Designing an antibody Fv against an SCP2 domain-containing protein

The target is an SCP2 domain-containing protein from Actinomycetota: MANFLTDEWFDAMIERAAGTIASPVITMTLQQTVTTDSTVVWHTIIAGGTVQIVRGEAATADVRLVTNLATAKGINDGTVSAQRAFLDGELQIGGDLNALMAAREALAGLTLFTP

The starting binder, with heavy (HC) and light (LC) chains each numbered sequentially: VH: QVQLQESGPGLVKPSETLSLTCTVSGGPIDDFFVAWGWIRQPPGKGLEWIGSIFFEEITFYNPSLKSRVTISVDTSKNQFSLKMNSMTAADTAVYYCARFTLRFEDFSHPNRYFSFSYWGQGTLVTVSS VL: QSALTQPPSVSGAPGQRVAISCTGSSAFIGAGNNVHWYQQLPRTAPKLLIYGNNNRPSGVPDRFSGSQSGTSASLVITGLQPEDEADYFCQSRDRSTHETVFGTGTKVTVL

All structures and outcomes here come from computation, not from experiment.

Q: HC L102, in CDR-H3, rests against target F86. Is it true that L102->I would leave predicted binding unaffected?

A: Yes, essentially, so the starting design remains the incumbent, the design to beat. Isoleucine also meets F86, and either aliphatic shape seems to suit that ring.

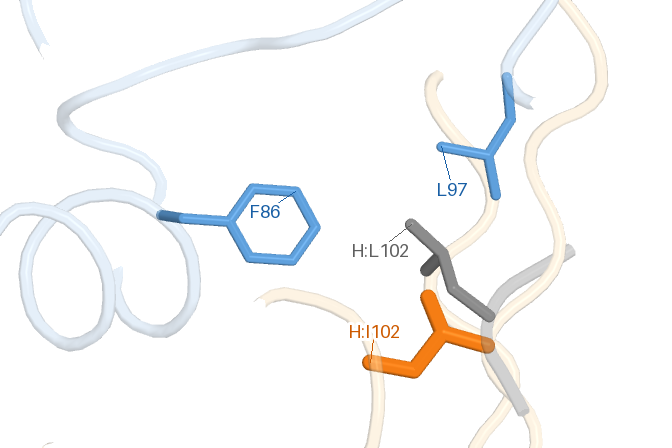
HC L102->I near target F86 and L97, with the old side chain gray, the new one orange and target residues blue. Here and below, any dashes link polar atoms that lie close in one sampled model; the text goes by what most predictions agree on, which may be fewer bonds.

Q: HC I58, in CDR-H2, touches target S81 and R84. What's the verdict on I58->T?

A: Indifferent: no real predicted change, and the swap is not kept. Threonine only grazes those residues, and HC F104 loses target I93, suggesting that these contacts contribute little.

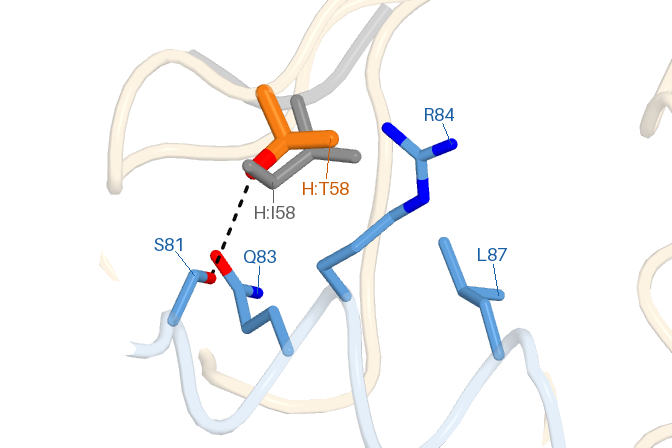
HC I58->T near target S81, Q83, R84 and L87.

Q: Returning to the leucine on target F86, is HC L102->R a gain, a loss or neutral?

A: A predicted loss. Arginine finds no steady partner, probably because its charged tip is a poor substitute for leucine on a hydrophobic surface.

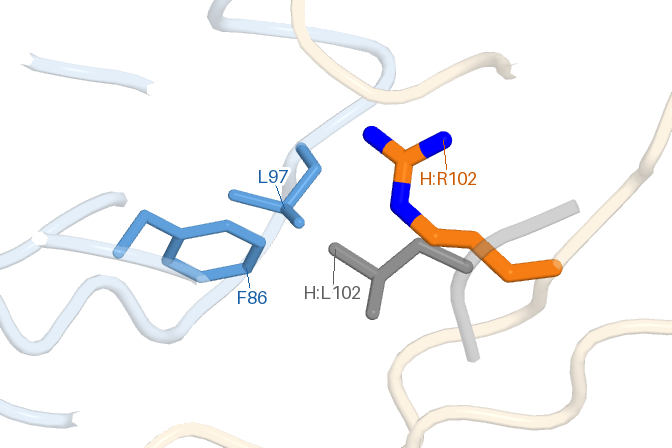
HC L102->R near target F86 and L97.

Q: HC F33, in CDR-H1, lies against target F86, I93, L97, L100 and M101, while HC L102 and R112 both touch F86. True or false: F33->W/L102->D/R112->L would cost some binding.

A: True, the model predicts weaker binding. The binder shifts on the target. HC L112 keeps F86, but W33 loses L100 and D102 makes no lasting contact. HC F32 and F104 also lose I93, and F104 loses F86. A charge beside this hydrophobic patch is a plausible cause, though no swap is isolated.

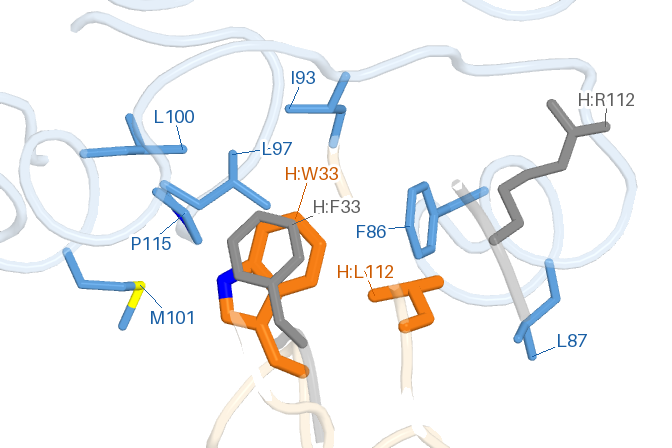
HC F33->W and R112->L near target F86, L87, I93, L97, L100, M101 and P115.

Q: HC F32, in CDR-H1, nestles among target A82, Q83, F86, I93, F113 and P115, and its backbone hydrogen-bonds to Q83. Does F32->I retain less affinity than the incumbent?

A: Yes, far less is predicted. Only the backbone bond survives, and HC F55 loses Q83 too. A short, branched side chain apparently cannot reach the surfaces the ring covers.

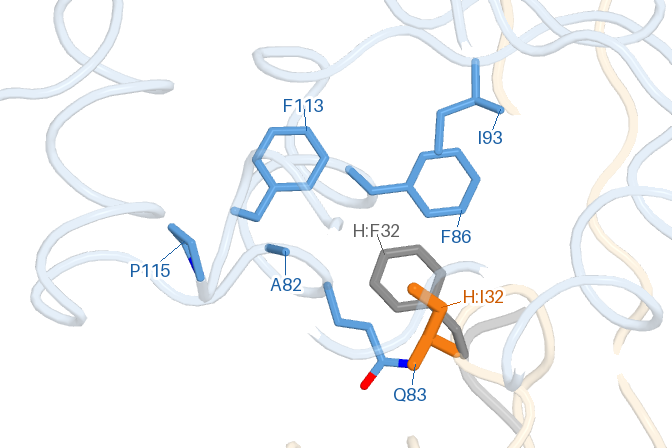
HC F32->I near target A82, Q83, F86, I93, F113 and P115.

Q: HC A35, in CDR-H1, has no steady target contact, and HC F55, in CDR-H2, leans on target Q83. Does the binder bind better with A35->G/F55->K?

A: Yes, it is predicted to, and this candidate becomes the incumbent. HC G35 stays off the target. HC K55 forms a backbone hydrogen bond to Q83, although its positive charge sits near target R104. The bond may help, or glycine may let the loop settle differently; the two cannot be separated.

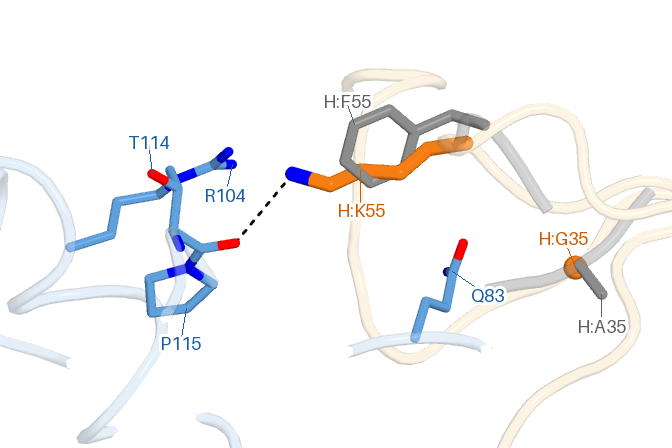
HC F55->K and A35->G with target Q83, R104, T114 and P115.

Q: HC F32 and F33 together cover the hydrophobic patch around target F86 and I93. Is it true that F32->L/F33->W would leave binding unaffected?

A: No, predicted binding drops sharply. HC W33 keeps its predecessor's contacts and adds target F113, but L32 loses A82, F86 and I93. The thinner packing at HC 32 is the likelier culprit, though both changed together.

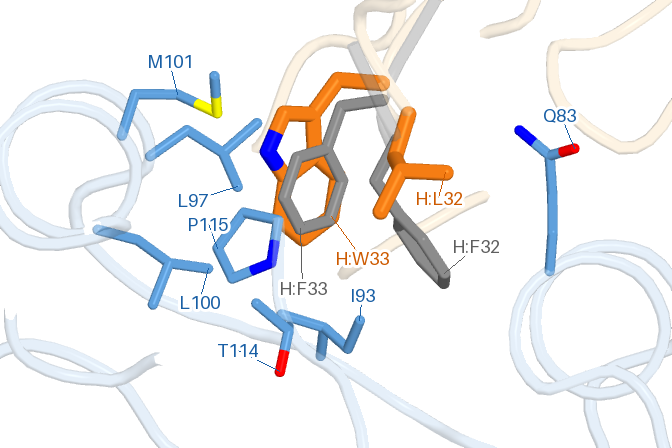
HC F32->L and F33->W near target Q83, I93, L97, L100, M101, T114 and P115.

Q: What's the verdict on HC F32->Y, which adds a hydroxyl to the ring lying against target A82, F86 and I93?

A: Strongly unfavorable: much weaker predicted binding. Tyrosine holds Q83, F113 and P115 but loses A82, F86 and I93. The pocket seems to have neither room nor a partner for the hydroxyl, so being aromatic is not enough.

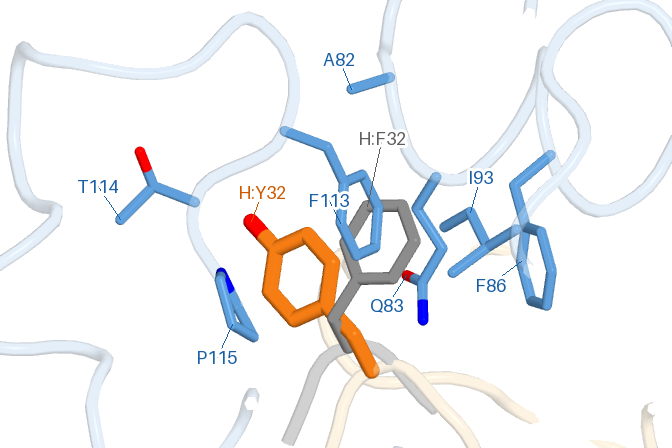
HC F32->Y near target A82, Q83, F86, I93, F113, T114 and P115.

Q: In the incumbent, HC I58 touches target Q83 and R84. Would you label I58->V a gain, a loss or neutral?

A: A predicted gain, making this the new incumbent. Valine touches only R84, but HC K55 and E56 gain hydrogen bonds to the target backbone, at P115 and A82 respectively. Trimming a methyl group may let CDR-H2 seat better. Similarly sized threonine brought no gain in the starting design, so nonpolar character or the neighboring lysine may matter too.

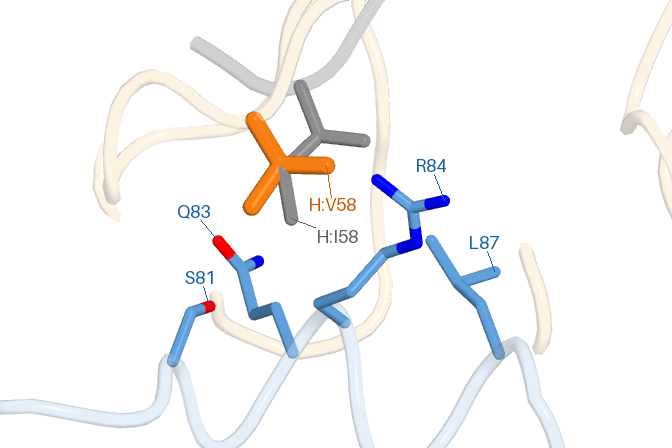
HC I58->V near target S81, Q83, R84 and L87.

Q: HC D31, in CDR-H1, touches target M101, while HC R103, in CDR-H3, has no steady contact. True or false: D31->A/R103->Y would cost some binding.

A: True, and the predicted cost is large. HC A31 leaves M101 and merely brushes Q83, Y103 stays off the target, and K55 loses its bond to P115. These modest changes do not fully explain the drop, and either swap could be responsible.

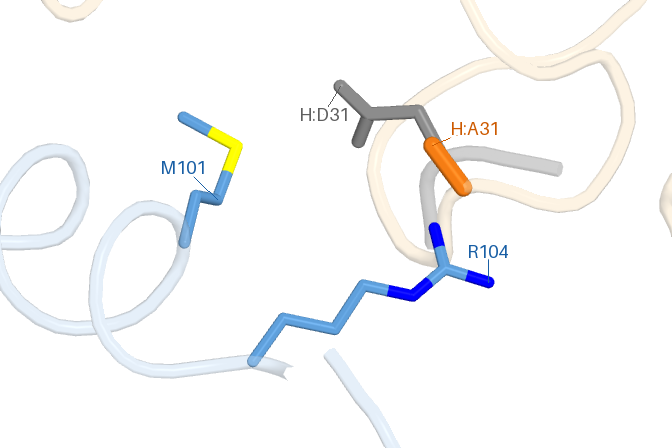
HC D31->A near target M101 and R104.

Q: Unlike HC D31 on target M101, HC E57 in CDR-H2 and P110 in CDR-H3 have no steady contacts. Does D31->N/E57->D/P110->N retain less affinity than the incumbent?

A: No, it is predicted to hold more, and it takes over as incumbent. HC N31 keeps M101, while D57 and N110 remain out of contact. HC K55 now lies against target Q83 and T114, and V58 reaches Q83, though E56 loses its backbone bond to Q83. A neutral amide may suit methionine better than a charge does, but loop adjustments could equally explain the gain.

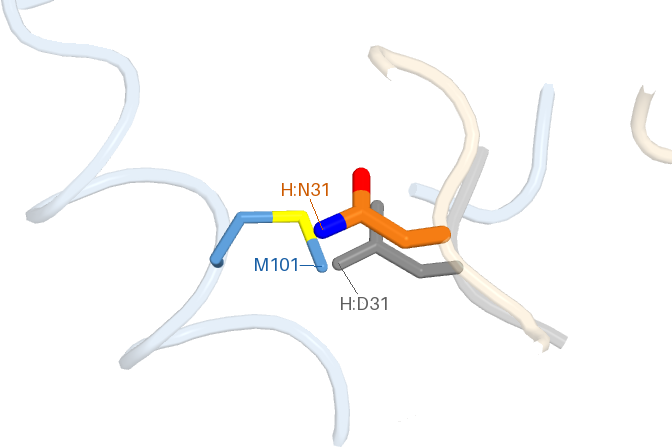
HC D31->N beside target M101.

Q: HC F32 still fills its pocket between target A82, F86, I93 and their neighbors. Does the binder bind better with F32->L alone?

A: No, far worse in the model. Leucine keeps F86, F113, P115 and the backbone bond, but stops packing against A82, Q83 and I93. HC K55 loses T114 and trades its bond to P115 for simple contact. Leucine thus accounts for a large predicted loss without any change at HC 33, probably by underfilling the pocket.

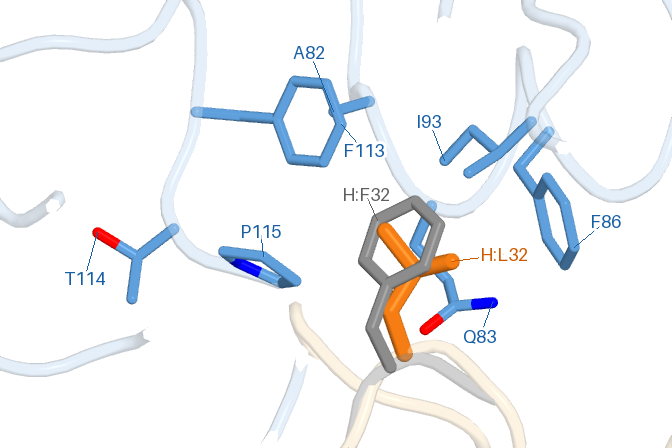
HC F32->L near target A82, Q83, F86, I93, F113, T114 and P115.

Q: HC F60, in CDR-H2, touches target R84 and L87. In CDR-H3, L102 touches target F86, and F107 lies on target R64 and G94. Is it true that F60->Y/L102->W/F107->Y would leave binding unaffected?

A: No, binding is expected to drop. HC W102 adds L97, but Y60 loses R84 and Y107 only skims G95 and D96. HC K55 stops packing on Q83 and T114, and R112 loses a hydrogen bond to the F86 backbone. The extra bulk may unsettle the fit, with no single swap to blame.

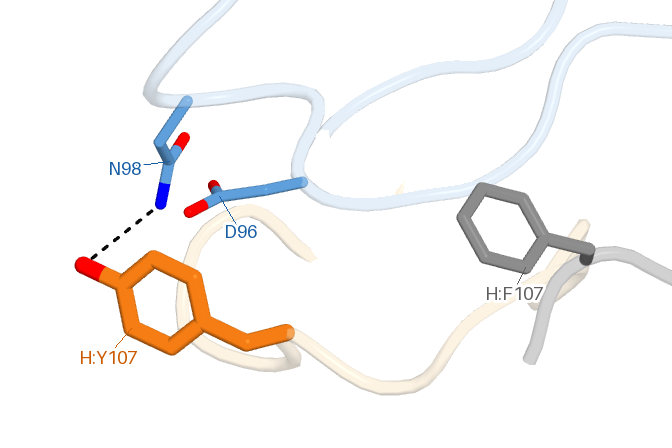
HC F107->Y near target D96 and N98, with the old binder laid onto the new pose.

Q: With HC F32 in its pocket and HC L102 on target F86, what's the verdict on F32->M/L102->N?

A: Unfavorable: weaker predicted binding. Flexible methionine reaches everything phenylalanine did, but asparagine hardly meets F86. HC D30 loses a salt bridge to target R104, and K55 loses T114 and its bond to P115, although K55 and F33 now touch P115. The cause could be the missing ring, the polar residue at HC 102, or both.

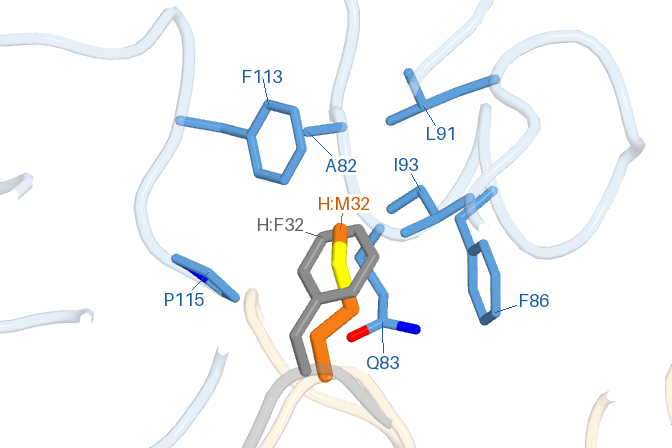
HC F32->M near target A82, Q83, F86, L91, I93, F113 and P115.

Q: HC R112, in CDR-H3, lies against target F86 and hydrogen-bonds to its backbone. Is R112->K a gain, a loss or neutral?

A: Neutral in the prediction, so arginine stays. Lysine bonds to the backbone of target I93 instead, and one long hydrogen-bond donor seems to serve as well as the other.

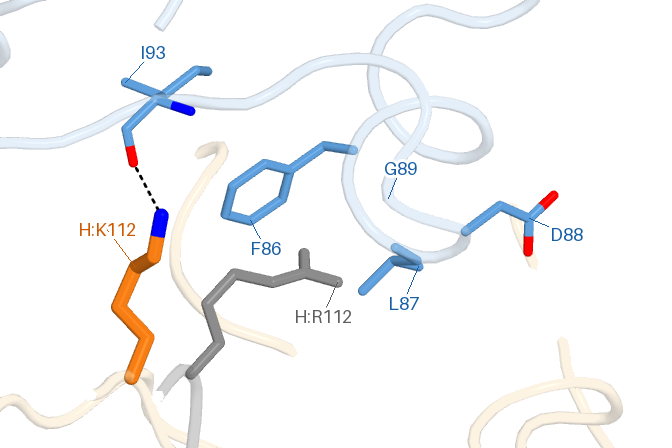
HC R112->K near target F86, L87, D88, G89 and I93.

Q: True or false: HC F32->T, replacing the ring that spans target A82, I93 and P115, would cost some binding.

A: True, predicted binding falls. Threonine keeps F86, F113, P115 and the backbone bond, but no longer packs against A82, Q83 or I93. HC K55 loses T114 and its own backbone bond to Q83. Incomplete filling is again the likely reason, though the contacts do not explain why threonine fares less badly than leucine.

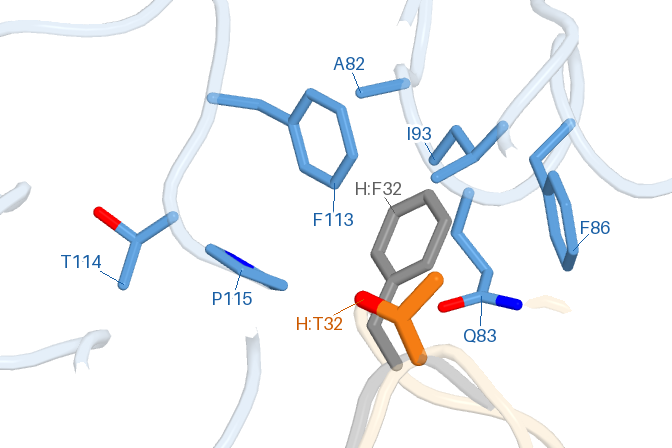
HC F32->T near target A82, Q83, F86, I93, F113, T114 and P115.

The best design carries HC D31->N/A35->G/F55->K/E57->D/I58->V/P110->N and is predicted to bind far better than the start: VH: QVQLQESGPGLVKPSETLSLTCTVSGGPIDNFFVGWGWIRQPPGKGLEWIGSIFKEDVTFYNPSLKSRVTISVDTSKNQFSLKMNSMTAADTAVYYCARFTLRFEDFSHNNRYFSFSYWGQGTLVTVSS VL: QSALTQPPSVSGAPGQRVAISCTGSSAFIGAGNNVHWYQQLPRTAPKLLIYGNNNRPSGVPDRFSGSQSGTSASLVITGLQPEDEADYFCQSRDRSTHETVFGTGTKVTVL

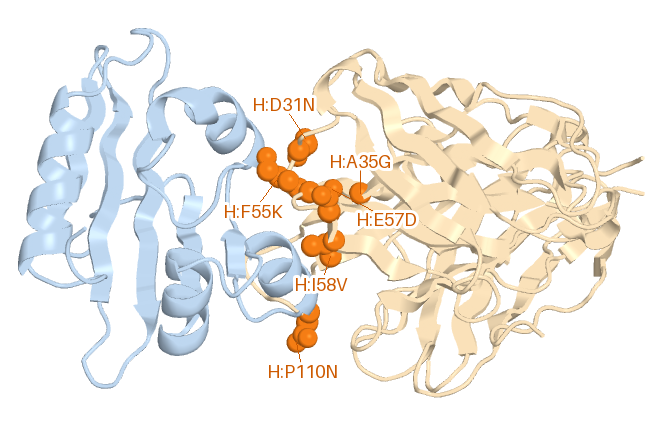
The whole final complex, with the target pale blue, the binder pale orange and side chains that differ from the start as orange spheres.

The predictions favor a binder that closely covers the target's hydrophobic patch around F86, I93, L97, F113 and P115. Phenylalanine at HC 32 is the clearest requirement, since every candidate replacing it fares worse. Phenylalanine at HC 33 and leucine or isoleucine at HC 102 complete the cover. HC F54, F60, F114 and LC H98 surround target L87, with H98 also bonding to D88, though of these only F60 is varied.

Around the patch, the predictions favor hydrogen bonds from HC K55 and E56 to target S81, A82, Q83, T114 and P115, with a compact valine at HC 58. They accept arginine or lysine at HC 112. The best design also has HC N31 on target M101 and HC D30 paired with target R104, although their individual worth is untested.

Avoid shrinking HC 32, adding a hydroxyl to its ring, or putting a charge at HC 102. Tryptophan at HC 33 or 102, asparagine at HC 102 and tyrosine at HC 60 or 107 also deserve caution, though they appear only in combinations predicted to bind more weakly.